The target is the ribosomal-processing cysteine protease Prp from Saccharibacillus: MNSWDEDNPNPFVIRFYYNRKMTLCGFIAQGIIHSAPYGQDIVAAGVSTLVINTVHSLQELTKDKAEAAMTQNYTRCLLLDLQQRNRGSREAAVLLQSFEMGIYSIRNSYGEEHITIEQIQR

The starting design is a 69-residue minibinder: SSDKEEFVEIILYGIMPNLIRIARKRGDKELLEQLYFVLKTILNDPDLSEEVRDDIRSMIRMVEEEMEQ

Co-folded model of the target and the binder:
């Protein structure tokens, strides 16, 4: 297996993580933010903005500790206490649900060829 | 489409100013760079009005100035 066989046909993959109580506790976003093909730029920009805004809103508006890493084509944002112990603020839950709603709204508006969504329970 | 134009306006006027403010307050150059690439990406779209393009350019200049600090 090599990289050319595994070329991503979609610019973004968003993985939503749910704990054992089926509570949304974080996400991993993968995609190329600033090298997307022309004609897909607006969708990429929108997804990237929602990702960036959600991570920073969690930091600014909640006291929850997020395990977060952000690079040009990868973001991980996981609330470990919520994931492992189902303990998190209402503010964080609402922000994550708002992010989920926004991602589905973009996917529904522009089609699945732009955003691949996966739901992971752990 | 007209949905695309509304979408861009939400990004630029609803979200981006707060993210730029946060980046400036923190001196967060990595965040500034991420915002810069988002703005450049939007600017490449051929369907934007010139008014929106001018606003994007203004935001890019602001981000560039902060990255130079």
């Amino acid at each position: 297996m090599n990289s050319w066989d595994e070329d991503n046909p979609n610019p973004f993959v968003i993985r939503f993580y749910y704990n054992r109580k089926m509570t949304l506790c974080g996400f991993i976003a993968q995609g190329i933010i600033h090298s997307a093909p022309y004609g897909q730029d607006i969708v990429a920009a929108g997804v990237s903005t929602l990702v960036i805004n959600t991570v920073h809103s969690l930091q600014e508006l909640t006291k929850d500790k997020a395990e977060a890493a952000m690079t040009q084509n990868y973001t991980r944002c996981l609330l470990l206490d919520l994931q492992q112990r189902n303990r998190g603020s209402r503010e964080a839950a609402v922000l994550l649900q708002s992010f989920e709603m926004g991602i589905y709204s973009i996917r529904n508006s522009y089609g699945e060829e732009h955003i691949t969504i996966e739901q992971i329970q752990r | 489409s007209s949905d695309k134009e509304e979408f861009v306006e939400i990004i630029l006027y609803g979200i981006m100013p707060n993210l730029i403010r946060i980046a400036r307050k923190r001196g967060d150059k990595e965040l500034l760079e991420q915002l810069y690439f988002v703005l450049k990406t939007i600017l490449n779209d051929p369907d934007l009005s010139e008014e929106v393009r001018d606003d994007i350019r203004s935001m890019i200049r602001m981000v560039e100035e902060e990255m130079e600090q």

The site centres on a target helix running through Ile42, Ala45, Gly46, Thr49 and Ile52 to His56 and Glu60, flanked by Ile106, Tyr110 and the loop around Tyr38. Binder helices 1 and 2 lie against it. All structures and binding changes here are computed predictions, not measurements. Each variant makes replacements in the incumbent, the best binder so far, and is compared with it.

Q: What do Arg26Leu in helix 1 and Phe37Thr in helix 2 do?

A: Predicted binding is greatly reduced, and both are dropped. Arg26 hydrogen-bonds to target His56 and Gln59 and forms a salt bridge with Glu60, while Phe37 rests on target His34. The variant cannot be placed reliably. Leucine cannot make those polar bonds, but either replacement could be responsible.

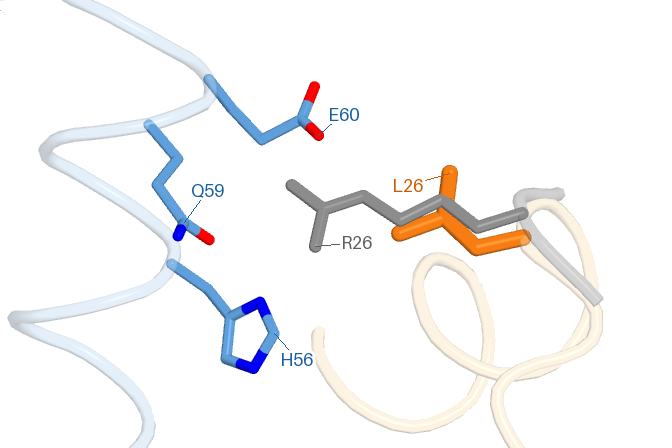
Arg26Leu, with the old side chain gray, the new one orange, and target His56, Gln59 and Glu60 blue. These views use one predicted model apiece and draw its polar contacts as dashes; the text goes by what most predictions agree on, which may be fewer bonds.

Q: How does Val38Phe in helix 2 fare?

A: Predicted binding is weaker, so valine stays. Val38 sits against target Ala45, where a phenyl ring may be too bulky, though the ring's position is uncertain.

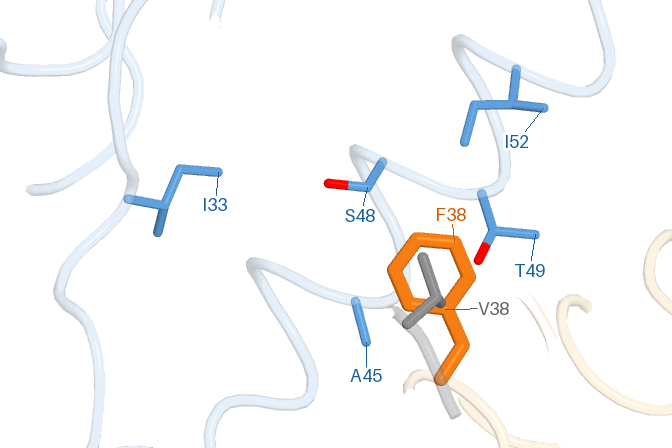
Val38Phe beside target Ala45, Ser48 and Thr49.

Q: What about Ile22Leu with Arg26Ile, both in helix 1?

A: The pair is predicted to destabilize the complex severely and is discarded. Both original residues touch target Glu60. No dependable arrangement emerges, but losing arginine's charge pairing is again a plausible cost.

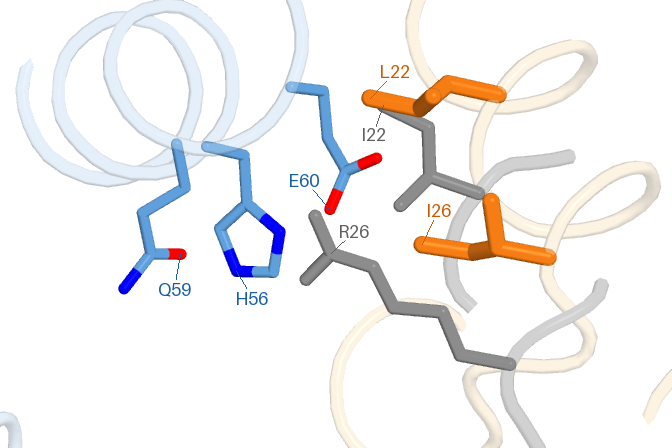
Ile22Leu and Arg26Ile near target His56, Gln59 and Glu60.

Q: What follows from Ile11Ser in helix 1 and Glu30Asp in helix 2?

A: This variant is far inferior by the score. Ile11 covers target Gly46 and Thr49, whereas Glu30 only grazes target Met70. The new contacts are unresolved, but the small, polar serine seems the likelier cause.

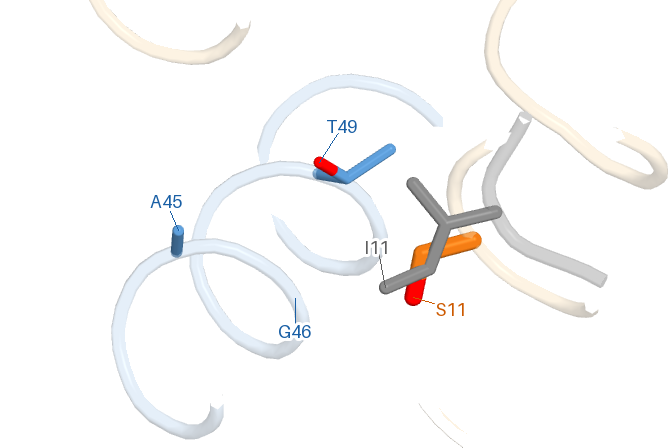
Ile11Ser with target Ala45, Gly46 and Thr49.

Q: What happens with Phe7Lys in helix 1?

A: It is predicted to diminish binding sharply. Phe7 lies among target Ile42, Gly46, Ile106 and Tyr110. This largely nonpolar patch probably disfavors a charge, although the variant yields no trustworthy structure.

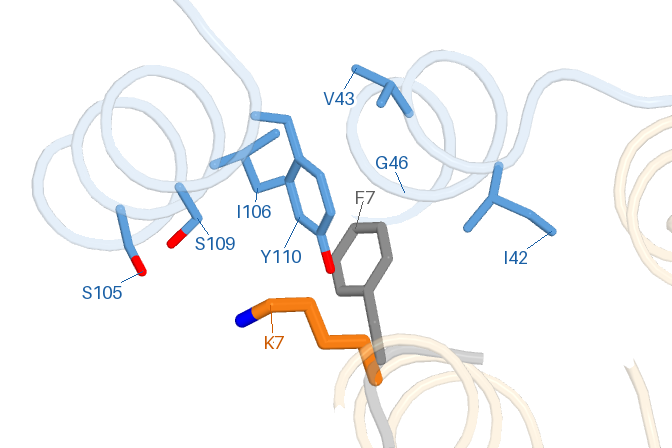
Phe7Lys among target Ile42, Gly46, Ile106 and Tyr110.

Q: And Glu33Phe with Leu35Phe, in helix 2?

A: Predicted binding is much weaker. Glu33 has no lasting target contact, while Leu35 meets target Ile52. A ring might crowd that spot, but the binder's placement is unclear and the two effects cannot be separated.

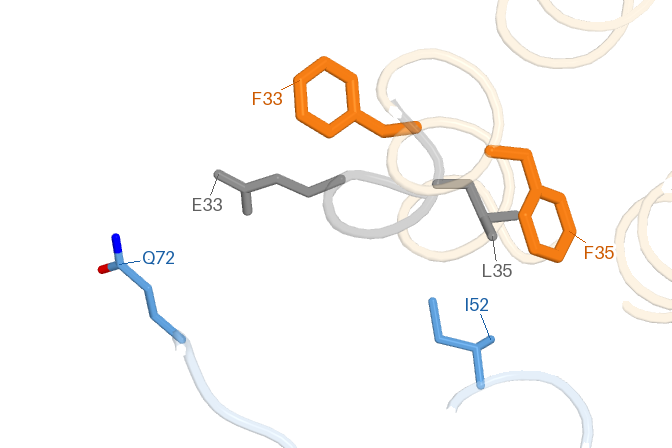
Glu33Phe and Leu35Phe with target Ile52 and Gln72.

Q: How do Leu19Tyr and Ile22Tyr in helix 1 compare?

A: They are predicted to destabilize the complex greatly. Leu19 lies against target Ile52 and Asn53, and Ile22 against target Glu60. Two larger rings may not fit along the target helix, though there is no reliable geometry to check.

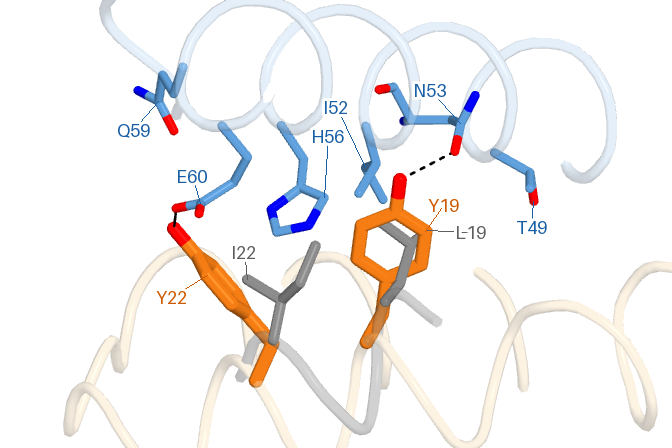
Leu19Tyr and Ile22Tyr facing target Ile52, Asn53 and Glu60.

Q: What comes of Ile22Phe with Val38Ala?

A: Predicted binding is heavily reduced, leaving the starting design as the incumbent. The new contacts are unknown. Added bulk near target Glu60, lost packing on target Ala45, or both could be the cause.

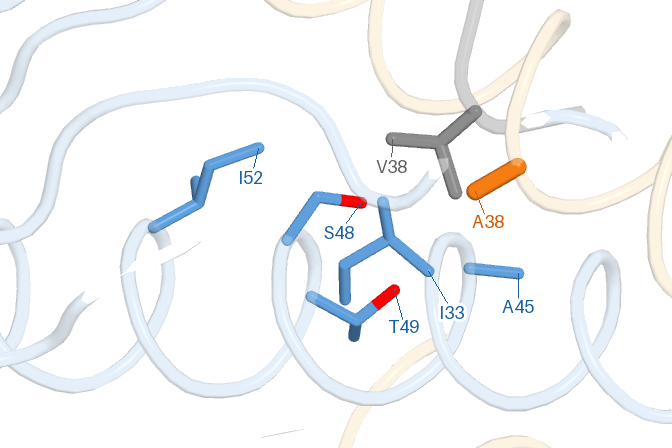
Val38Ala beside target Ala45, Ser48 and Thr49.

Q: What does Phe7Trp do?

A: It is inferior by the score and is not kept. Tryptophan retains target Ile42, Ile106 and Tyr110 but loses Gly46, while binder Gln34 gains target Ile52. The larger ring probably sits less snugly.

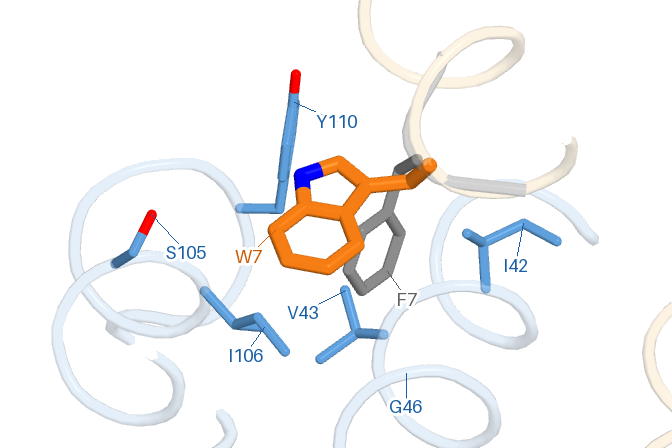
Phe7Trp among target Ile42, Gly46, Ile106 and Tyr110.

Q: What if Phe7Gln is combined with Val38Ile?

A: Predicted binding is improved, making this the incumbent. Of phenylalanine's partners, Gln7 keeps only target Tyr110, to which it adds a hydrogen bond. Ile38, one carbon larger than valine, reaches target Ser48 and Thr49 instead of Ala45. Binder Gln34, Phe37 and Thr41 gain target Ile52, Tyr38 and Gly39 respectively, while binder Ile42 leaves target Ala45. Helix 2 may be better seated, but neither replacement can be credited alone.

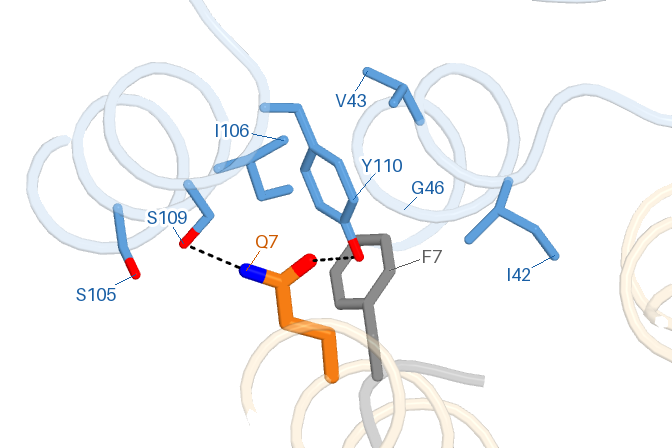
Phe7Gln with target Ile42, Ile106 and Tyr110.

Q: What is the effect of Gln34Lys in helix 2?

A: It is predicted to diminish binding, so glutamine stays. Both side chains touch target Ile52, and the contacts do not explain the difference.

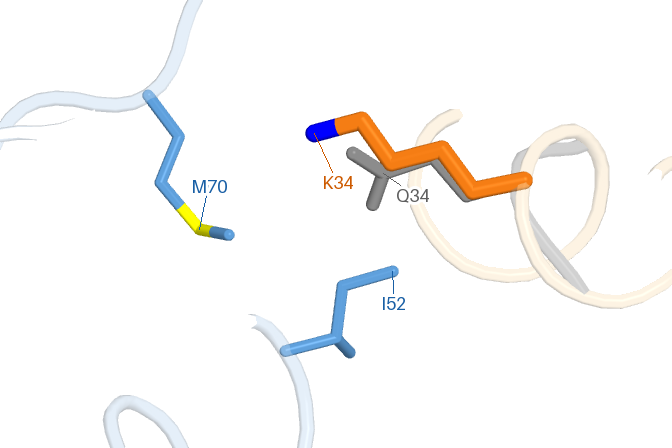
Gln34Lys near target Ile52 and Met70.

Q: How about Leu19Asn in helix 1 with Thr41Phe in helix 2?

A: Predicted binding is far weaker, and the incumbent stands. Leu19 meets target Ile52 and Asn53, and Thr41 nestles against target Gly39, Gln40, Asp41 and Ala45. Without a credible model of the variant, lost nonpolar contact and crowding at the loop are only possibilities.

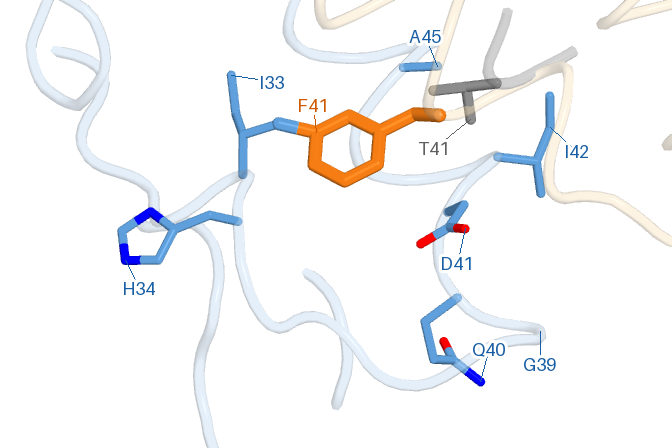
Thr41Phe beside target Gly39, Gln40, Asp41 and Ala45.

Q: Where does Gln7Leu lead?

A: It is predicted to boost binding greatly and is carried forward. Leucine gives up the hydrogen bond but contacts target Ile42, Gly46, Ile106 and Tyr110, and binder Ile11 regains target Gly46. Filling this nonpolar patch appears to be worth more than a polar bond at its edge.

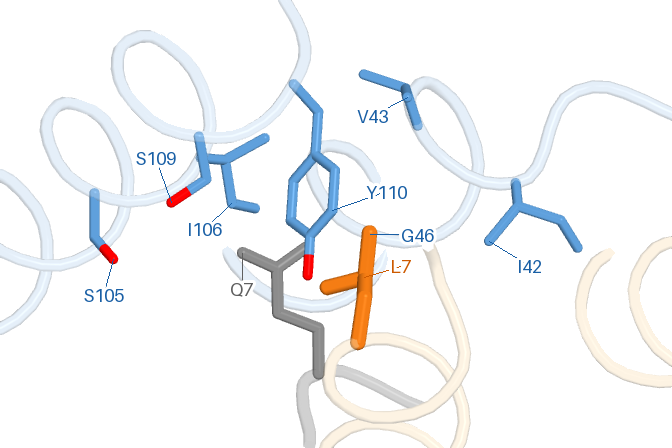
Gln7Leu among target Ile42, Gly46, Ile106 and Tyr110.

Q: What do Ile15His and Arg26His in helix 1 bring?

A: Predicted binding is stronger, and both join the incumbent. Position 15 keeps target Thr49 and trades Asn53 for Leu50. His26 lacks arginine's salt bridge and its bonds to target His56 and Gln59, but touches and hydrogen-bonds to Glu60. Histidine may thus preserve a useful polar link, though each replacement's share is unknown.

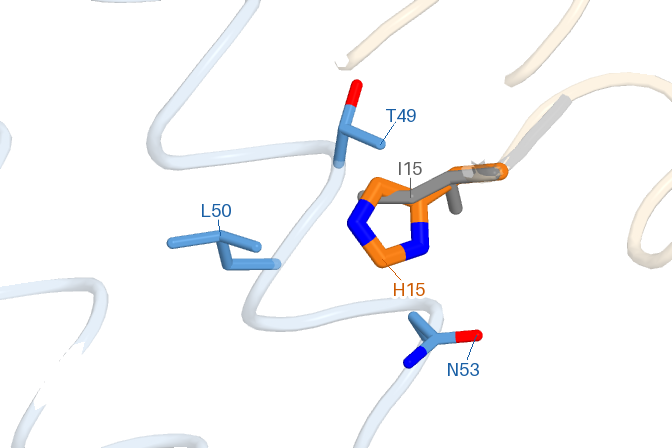
Ile15His with target Thr49, Leu50 and Asn53.

Q: How does Ile11Ala with His15Tyr turn out?

A: The variant is inferior by the score and is set aside. Ala11 keeps target Thr49 but loses Ala45 and Gly46. Tyr15 adds target Asn53, and binder Ile38 and Thr41 gain target Thr49 and Ala45 respectively, apparently without making up the loss.

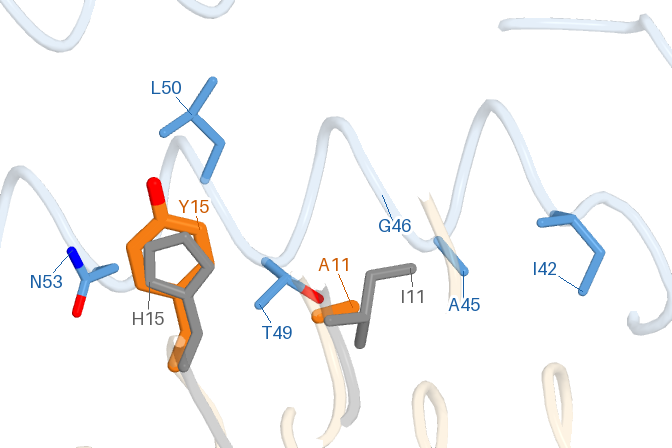
Ile11Ala and His15Tyr along target Ala45, Gly46, Thr49, Leu50 and Asn53.

Q: And Ile11Ala alone?

A: Predicted binding is reduced, so isoleucine stays. Alanine again reaches only target Thr49. Binder Lys4 loses target Val43 and Tyr110, and binder Leu7 loses target Gly46. New hydrogen bonds, from binder Asp3's backbone to target Tyr110 and from binder Glu6 to target Ser105 and Ser109, seem unable to replace that packing.

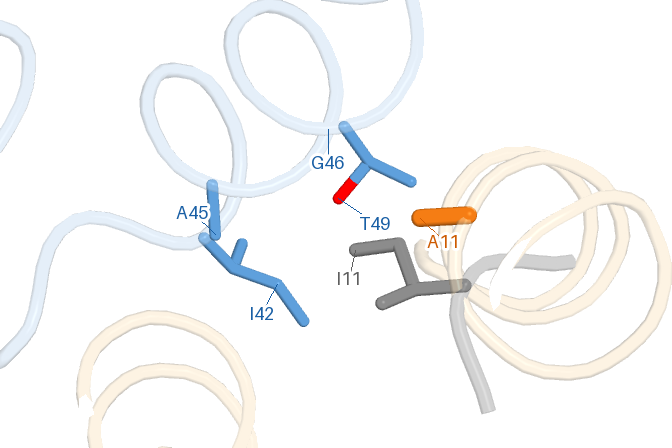
Ile11Ala with target Ala45, Gly46 and Thr49.

Q: What results from Lys25Arg and His26Phe in helix 1?

A: They are predicted to destabilize the complex markedly, and neither is kept. Arg25 loses lysine's salt bridge to target Glu60, and Phe26 touches that glutamate without hydrogen-bonding. Binder Lys4 also loses target Val43. Depriving the carboxylate of both polar partners is a likely cost.

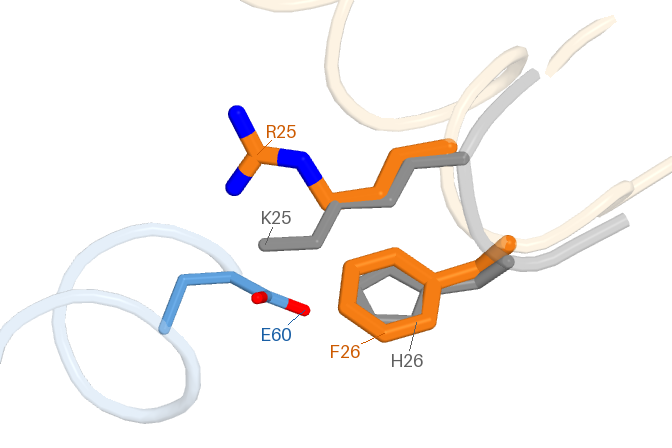
Lys25Arg and His26Phe beside target Glu60.

The best design overall, with far stronger predicted binding than the start, carries Phe7Leu, Ile15His, Arg26His and Val38Ile: SSDKEELVEIILYGHMPNLIRIARKHGDKELLEQLYFILKTILNDPDLSEEVRDDIRSMIRMVEEEMEQ

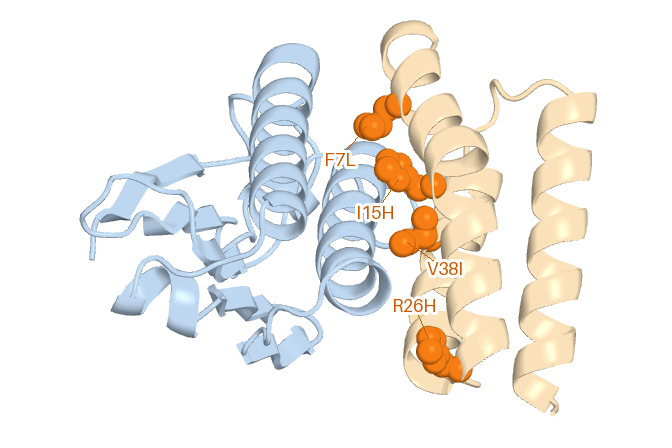
The final complex, with the target pale blue, the binder pale orange and the replaced side chains as orange spheres.

The predictions favor medium-sized aliphatic side chains along the target helix. The clearest cases are binder Leu7, in the patch formed by target Ile42, Gly46, Ile106 and Tyr110, and binder Ile11, over target Ala45, Gly46 and Thr49. Binder His15, Leu19, Gln34 and Ile38 continue the packing between target Ser48 and Asn53, while binder Phe37 and Thr41 meet the target loop. At target Glu60, the favored partners are polar, as binder Lys25 and His26 are.

Single replacements argue against lysine, glutamine or tryptophan at binder position 7, alanine at 11, lysine at 34 and phenylalanine at 38. Paired replacements suggest, less certainly, avoiding nonpolar residues at 26 and aromatic rings at 19, 22, 35 and 41.